Mutating a helical minibinder against a STAS/SEC14 domain protein

The surface this binder covers has two parts: a stretch of loops where prolines lie exposed, and the beginning of a helix that presents histidine, alanine and leucine beside longer polar side chains. It belongs to a STAS/SEC14 domain-containing protein from Chondromyces apiculatus DSM 436, and the binder is a 68-residue minibinder. Every structure and outcome here reflects how a prediction model sees the interface, and none is a laboratory measurement.

Target sequence: MREIYRSDYNVIAVDDERRLVRRTRTALPYPSFAEIGDIMEEMMRALGTLDRARHVQLADVRLGPPRNDAAFEQFIAPFTQQLYRGFRRCAILVKTHAGRLQFTRILNHGGYEHVQVHLDEVTAMAWLLSPSIPPRPPR

Starting binder: MTKNEKKIKELKQELKDLRTELPINKYYYEELKKSGDDLAPIILKEYKDIAEEYIIVFRELKEELKKA

A model of the two together, with the target as the first chain:
Amino acid sequence: MREIYRSDYNVIAVDDERRLVRRTRTALPYPSFAEIGDIMEEMMRALGTLDRARHVQLADVRLGPPRNDAAFEQFIAPFTQQLYRGFRRCAILVKTHAGRLQFTRILNHGGYEHVQVHLDEVTAMAWLLSPSIPPRPPR
Amino acid sequence: MTKNEKKIKELKQELKDLRTELPINKYYYEELKKSGDDLAPIILKEYKDIAEEYIIVFRELKEELKKA
Repeated sequence: MREIYRSDYNVIAVDDERRLVRRTRTALPYPSFAEIGDIMEEMMRALGTLDRARHVQLADVRLGPPRNDAAFEQFIAPFTQQLYRGFRRCAILVKTHAGRLQFTRILNHGGYEHVQVHLDEVTAMAWLLSPSIPPRPPR
Repeated sequence: MTKNEKKIKELKQELKDLRTELPINKYYYEELKKSGDDLAPIILKEYKDIAEEYIIVFRELKEELKKA
């Protein structure tokens, strides 16, 4: 894996053989909304070095602190779209079934047909790397 | 910051995260229970596991505070 971005909050690495982008969220809580915006722009610049249409993304957010506040959800929504837009497929790896339902609810409001939420890394990777026949959506 | 102070900060953050996660689990449990979804008992188990972890971390924090 070739590392293209690192901060206290996220690491982004690329497997060029599989055309796979792995984004790993750390356990460090995000700071103010203004600082979150700067963090997201840093990641967008790093991702801008890639042809997204030729890549899949595994977003491992299992360590990320939980959030249940509407202000955060509203603030983060456009950045979430920018993180996943244009990739062939994206899988978000979460820790719990409740977390999967929460992320699925948020994504359904955004119309992210190429994004799925999984608890199991093997299942997520199988879907990301599968041929063009789409797998059954997670529950 | 000392090792003790760093550990206390980490334990307090863990408790905050667990307190944030409990109402999320409870909400989805209650919604799925209403609809009779078979996932409901699984989410209830997650809730109970989170509650147990909260008690464990709370005890660890109390012990660490005694060292200060």

Along binder helix 1, Q13, D17, T20 and E21 lie against the target's loops at P29 and P65 to R67. Binder I24 spans target N68 and Q102, while binder N25, Y28 and L32 meet the target helix. From binder helix 2, L39, I42, I43 and E46 gather around target H97. Each round mutates the current lead, which at first is the starting design.

1. What happens when T20G removes a side chain from helix 1? Result: The variant ranks far lower and is set aside. T20 rests against target P66 and R67, and with glycine no reliable binding arrangement emerges. Glycine gives up that packing and probably loosens the helix too.

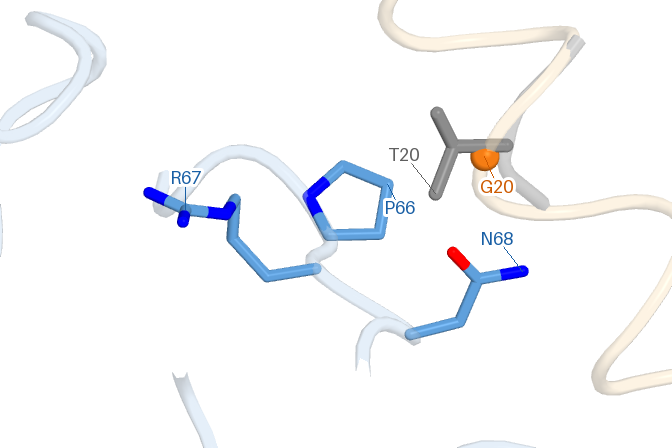
T20G beside target P66, R67 and N68, with the old side chain in gray, the new one in orange and target residues in blue. Throughout, dashed lines are the polar contacts of just the one model drawn; the description keeps to bonds found in a majority of the models.

2. Does I56T, a smaller and more polar residue in helix 2, make a difference? Result: The ranking is essentially unchanged, and the starting design stays. Neither residue keeps steady contact with the target, which may explain the indifference.

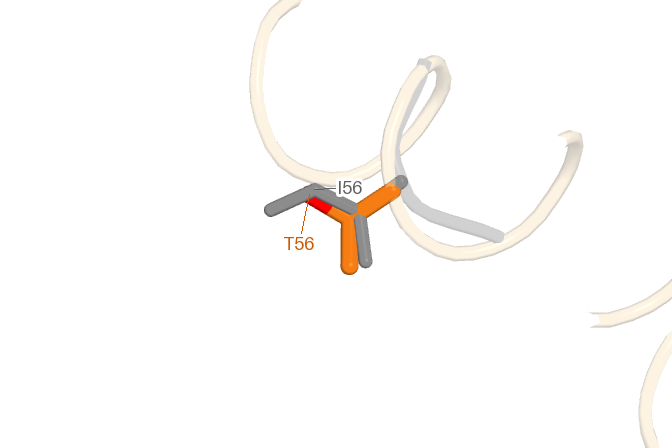
I56T, with no target residue near enough to be drawn.

3. How does helix 1 take P23D? Result: This design is predicted to bind better and becomes the current lead. Both residues only graze target N68, and binder D17 loses its contact with target P65, so the contacts do not explain the gain. Proline lacks the backbone NH needed for helical hydrogen bonding, and replacing it may steady the helix.

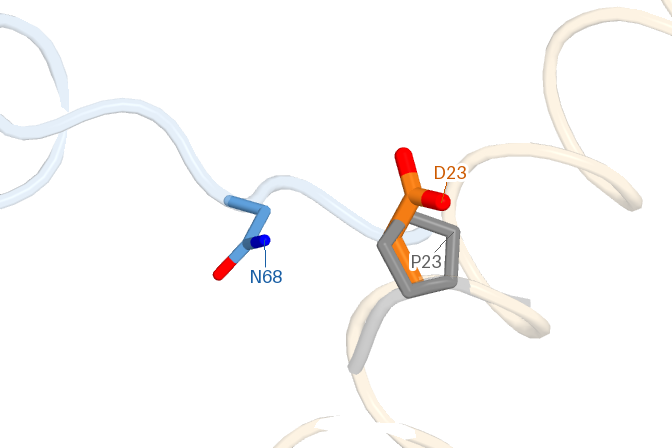
P23D next to target N68.

4. What follows from reversing a charge in helix 2 with E46R? Result: Predicted binding is far worse, so E46 stays. The glutamate lies against target T96 and H97 and hydrogen-bonds to the backbone of H97 and A98. The first turn of a helix exposes NH groups that suit a carboxylate. Arginine cannot accept those bonds, a likely reason the variant cannot be placed with confidence.

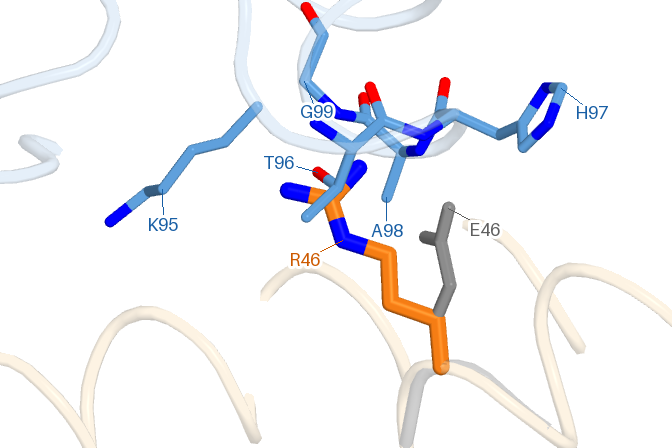
E46R laid onto the earlier design's pose, near target T96, H97 and A98.

5. Suppose I24Y puts an aromatic ring in helix 1: what then? Result: It ranks far below the current lead and is dropped. I24 fits among target N68, A98 and Q102, whereas the tyrosine variant has no dependable docking. The ring may be too large for this junction of loop and helix.

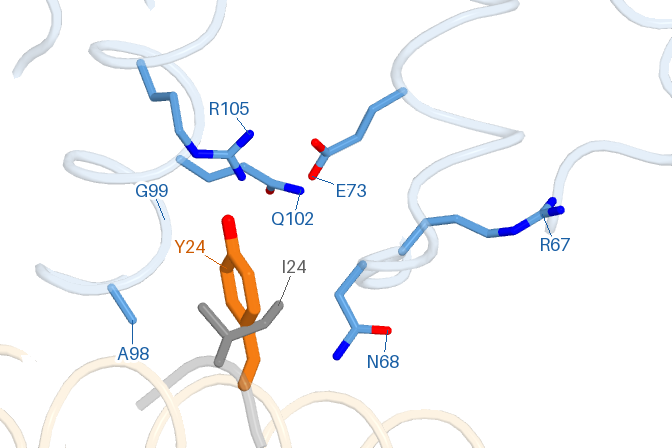
I24Y among target residues including N68, A98 and Q102.

6. How does the much larger side chain of T20W fare? Result: The design is predicted to bind far worse, and threonine remains. Tryptophan leaves target P66 and R67 for N68, while binder I24 loses target N68 and binder L39 loses target L101. Despite a new hydrogen bond from binder Y28 to target Q102, the bulk seems to disturb the fit.

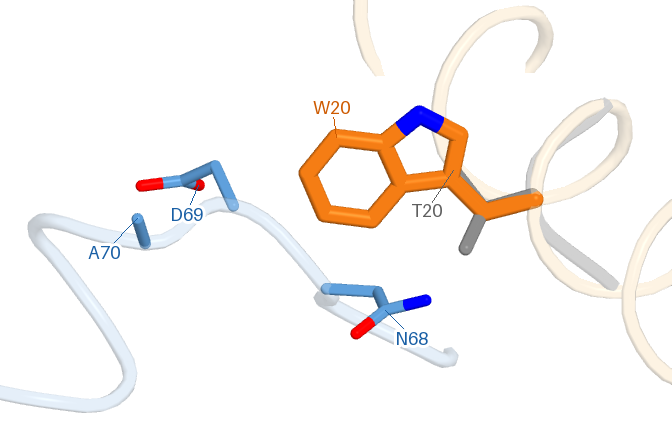
T20W near target N68, D69 and A70, with the old binder laid onto the new pose.

7. What if both helices change at once, with I24Q/E46Y? Result: The pair ranks far lower and is discarded. No trustworthy complex is predicted. The hydrophobic side chain against target N68, A98 and Q102 is gone, as is the carboxylate at the start of the target helix, and either loss could be responsible.

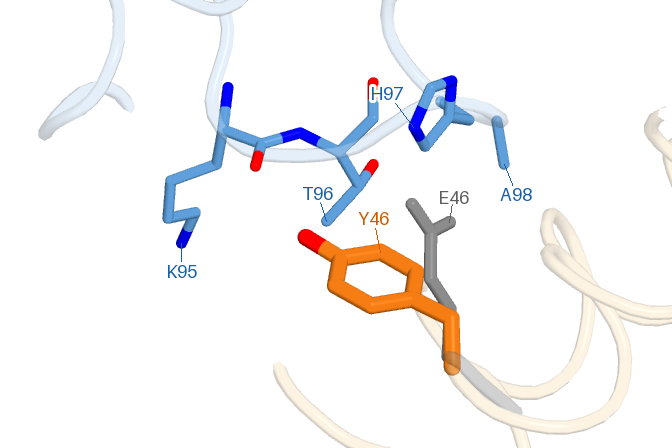
E46Y near target T96, H97 and A98, with the variant laid onto the earlier design's pose.

8. And E46Q, which keeps the shape but removes the charge? Result: Binding is predicted to be worse, so glutamate is retained. Glutamine still touches target T96 and bonds to the H97 backbone, but loses the A98 bond and the packing against H97. A neutral amide appears to do only part of the carboxylate's job.

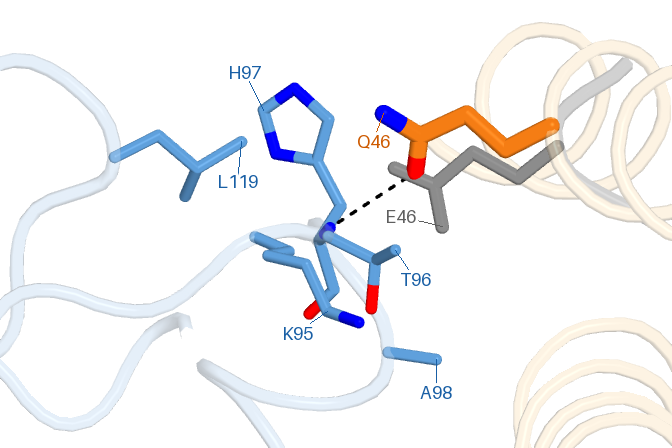
E46Q beside target T96, H97 and A98.

9. Does a positive charge late in helix 1, L32R, matter? Result: It ranks about level with the current lead and is not adopted. Arginine lies against target L101 as leucine does, plausibly through its aliphatic stem. Binder E21 loses target P66 and binder I43 loses target H97 and A98, while binder Y28 picks up A98.

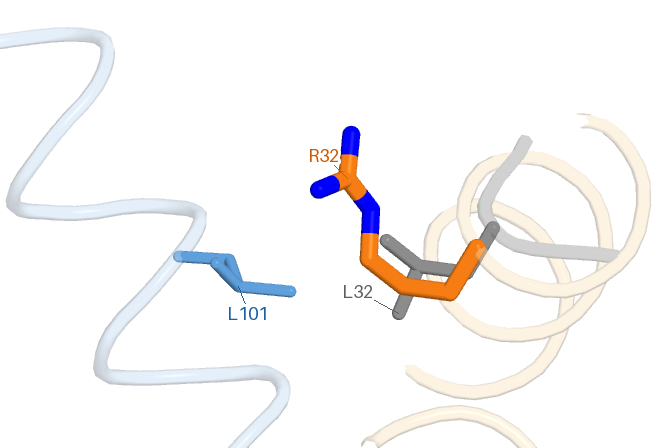
L32R next to target L101.

10. Where does the aliphatic pair T20I/Y28L land? Result: Far lower in the ranking, and neither mutation is kept. I20 preserves the contacts with target P66 and R67. Y28 lies against target L101 and Q102 and hydrogen-bonds to R105, whereas L28 reaches only target A98. The missing tyrosine is the natural suspect, though neither change is tested alone.

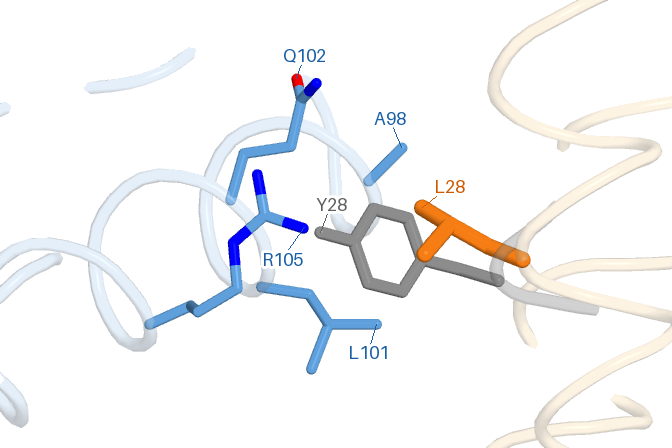
Y28L with target A98, L101, Q102 and R105.

11. What about T20A/N25D, both in helix 1? Result: Predicted binding is much the same, and the current lead stands. A20 keeps target P66 but not R67, and D25 meets target A98 as asparagine does. Unless the mutations offset each other, a small, helix-friendly residue seems sufficient at position 20.

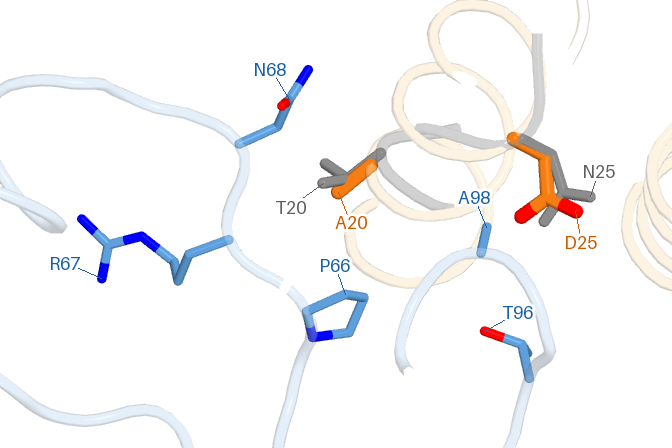
T20A/N25D with target P66, R67, N68, T96 and A98.

12. What comes of removing two neighbouring charges in helix 1 with K16I/D17N? Result: The design ranks higher, and both mutations join P23D in the current lead. Position 16 has no lasting target contact before or after, while N17 touches target P65 as well as the P66 that aspartate reaches. A neutral amide may suit these proline rings better, but the credit cannot be divided between the mutations.

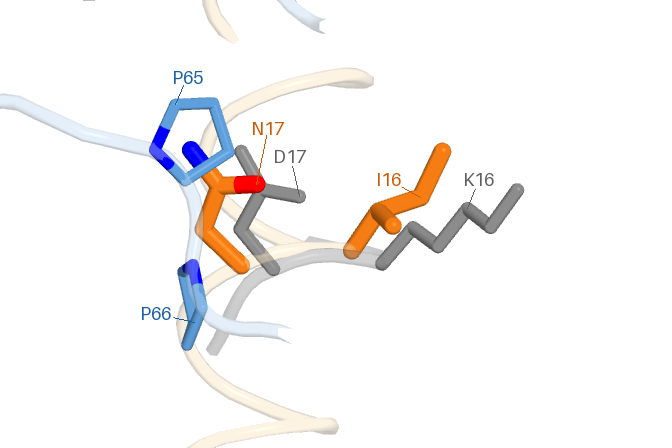
K16I/D17N near target P65 and P66.

13. How does helix 2 respond to L39W? Result: The ranking hardly moves, so leucine stays. Position 39 trades target L101 for H97, and binder I43 loses target A98. This looks like an exchange of contacts with no net benefit.

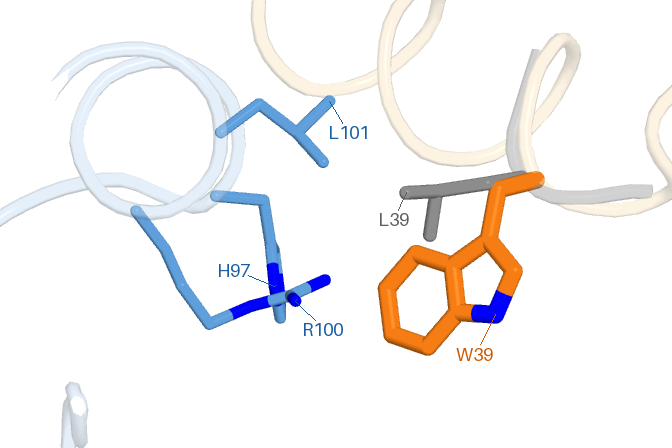
L39W with target H97, R100 and L101.

14. What do opposite charges in helix 2, L39E/I43K, bring? Result: The variant is predicted to bind far worse and goes no further. L39 covers target L101 and I43 covers target H97 and A98, but with both charged, the binder's placement becomes uncertain. Burying charge on this patch is probably costly, although either mutation might dominate.

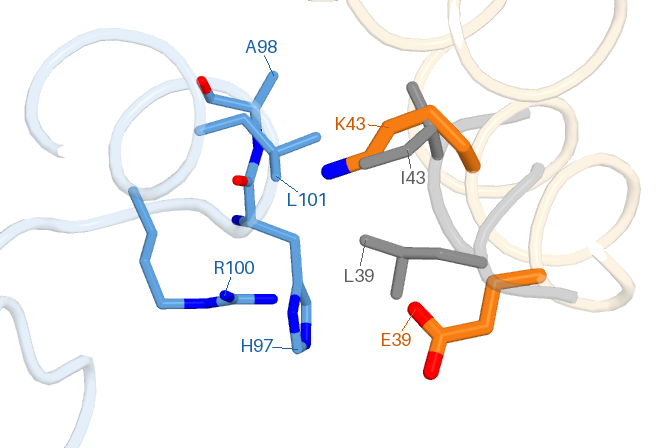
L39E/I43K laid onto the earlier design's pose, by target H97, A98, R100 and L101.

15. Does N17Y, a ring facing the target's prolines, change things? Result: It ranks lower, and N17 is kept. Tyrosine touches target P65 and P66 just as asparagine does, but binder Q13 loses target P29. The larger side chain may nudge that part of helix 1 away.

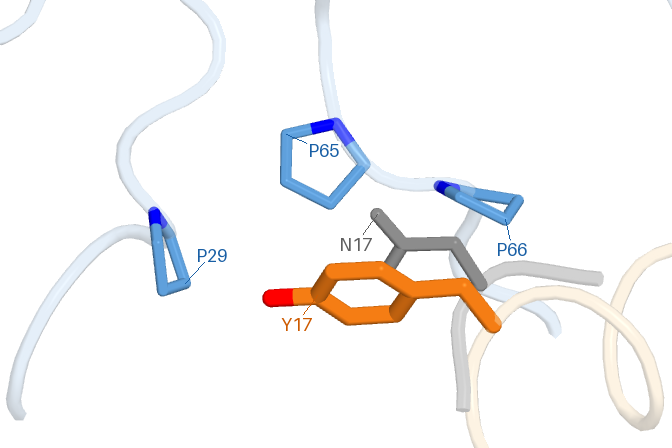
N17Y with target P29, P65 and P66.

16. How does T20W behave now that K16I/D17N is in place? Result: Again it ranks far lower and is rejected. Tryptophan adds target P29 and P65 to threonine's P66 and R67, and new hydrogen bonds appear elsewhere. However, binder N17, N25 and I43 lose target P66, A98 and H97 respectively, suggesting that the ring gains its contacts at the expense of the wider fit.

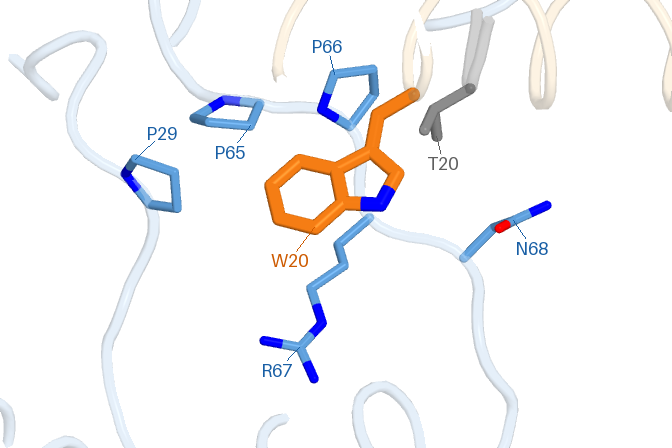
T20W among target P29, P65, P66, R67 and N68.

17. What does the more flexible side chain of I42M do in helix 2? Result: Predicted binding holds about steady, and isoleucine remains. Both residues lean on target H97, which apparently accepts either hydrophobic shape.

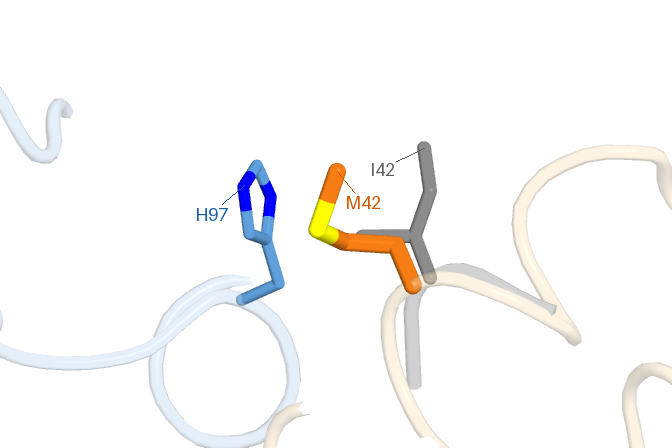
I42M beside target H97.

18. What is the effect of E21N, shorter and uncharged, in helix 1? Result: It roughly ties with the current lead and is not carried forward. Contact with target P66 survives, but the salt bridge that E21 makes to target K95 in this lead disappears. That bridge seems to contribute little, as is common for exposed charge pairs.

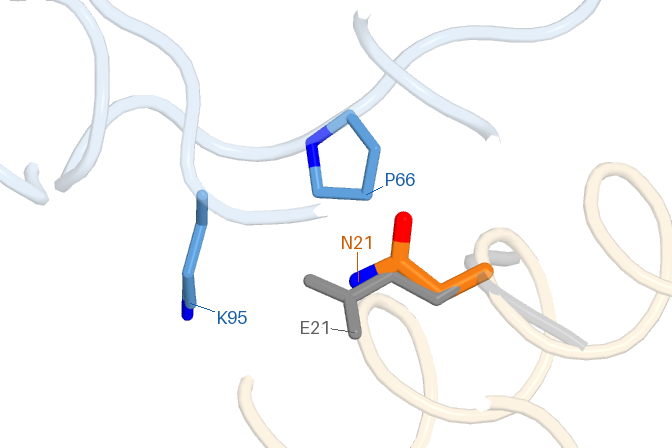
E21N with target P66 and K95.

19. How does N25H, an imidazole facing the target helix, compare? Result: It is predicted to bind better and becomes the current lead. Histidine keeps target A98 and also reaches T96. Binder E46 gains a further hydrogen bond to target H97, while binder I24 loses target A98. Fuller coverage of the start of the target helix may account for the improvement.

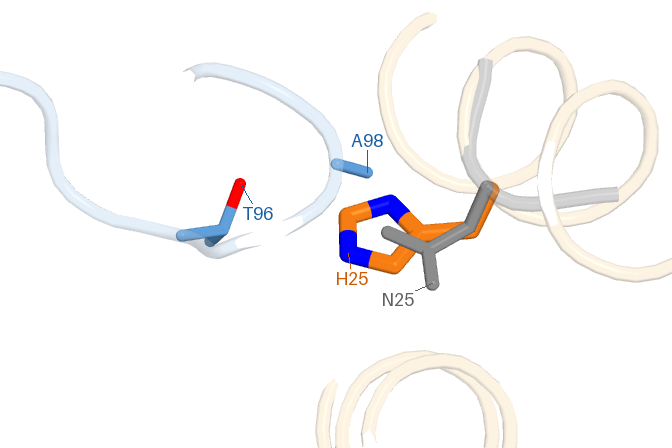
N25H beside target T96 and A98.

The best design overall carries K16I/D17N/P23D/N25H. It ranks far higher than the start, and its interface is predicted with confidence.

Final binder: MTKNEKKIKELKQELINLRTELDIHKYYYEELKKSGDDLAPIILKEYKDIAEEYIIVFRELKEELKKA

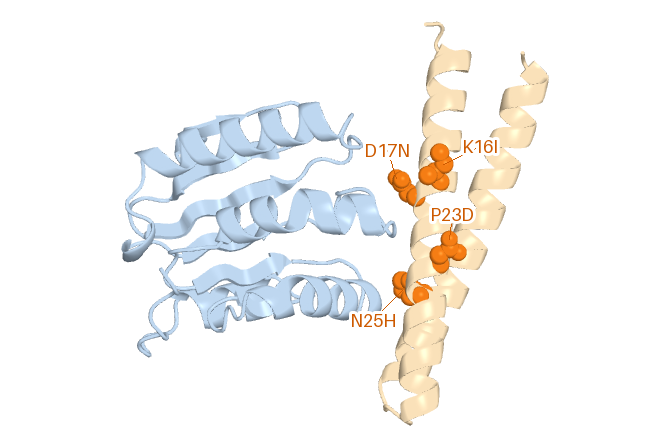
The whole final complex, with the target in pale blue, the binder in pale orange and the side chains that differ from the start as orange spheres.

So what does this target want from a binder? At the start of its helix, the predictions favor binder E46 accepting backbone hydrogen bonds from target H97 and A98, with binder H25 alongside. They also favor isoleucine at binder position 24. Paired mutations suggest keeping binder Y28 against target L101, Q102 and R105, and hydrophobic residues at binder positions 39 and 43.

Against the target's proline-rich loop, modest side chains do best: asparagine at binder position 17, introduced together with I16, and threonine or perhaps alanine at 20. Aspartate is preferred to proline at 23, while 21, 32, 42 and 56 tolerate the substitutions tried. The predictions argue against glycine at 20, large aromatics at 17, 20 or 24, charges at 39 and 43 together, and giving up the carboxylate at 46.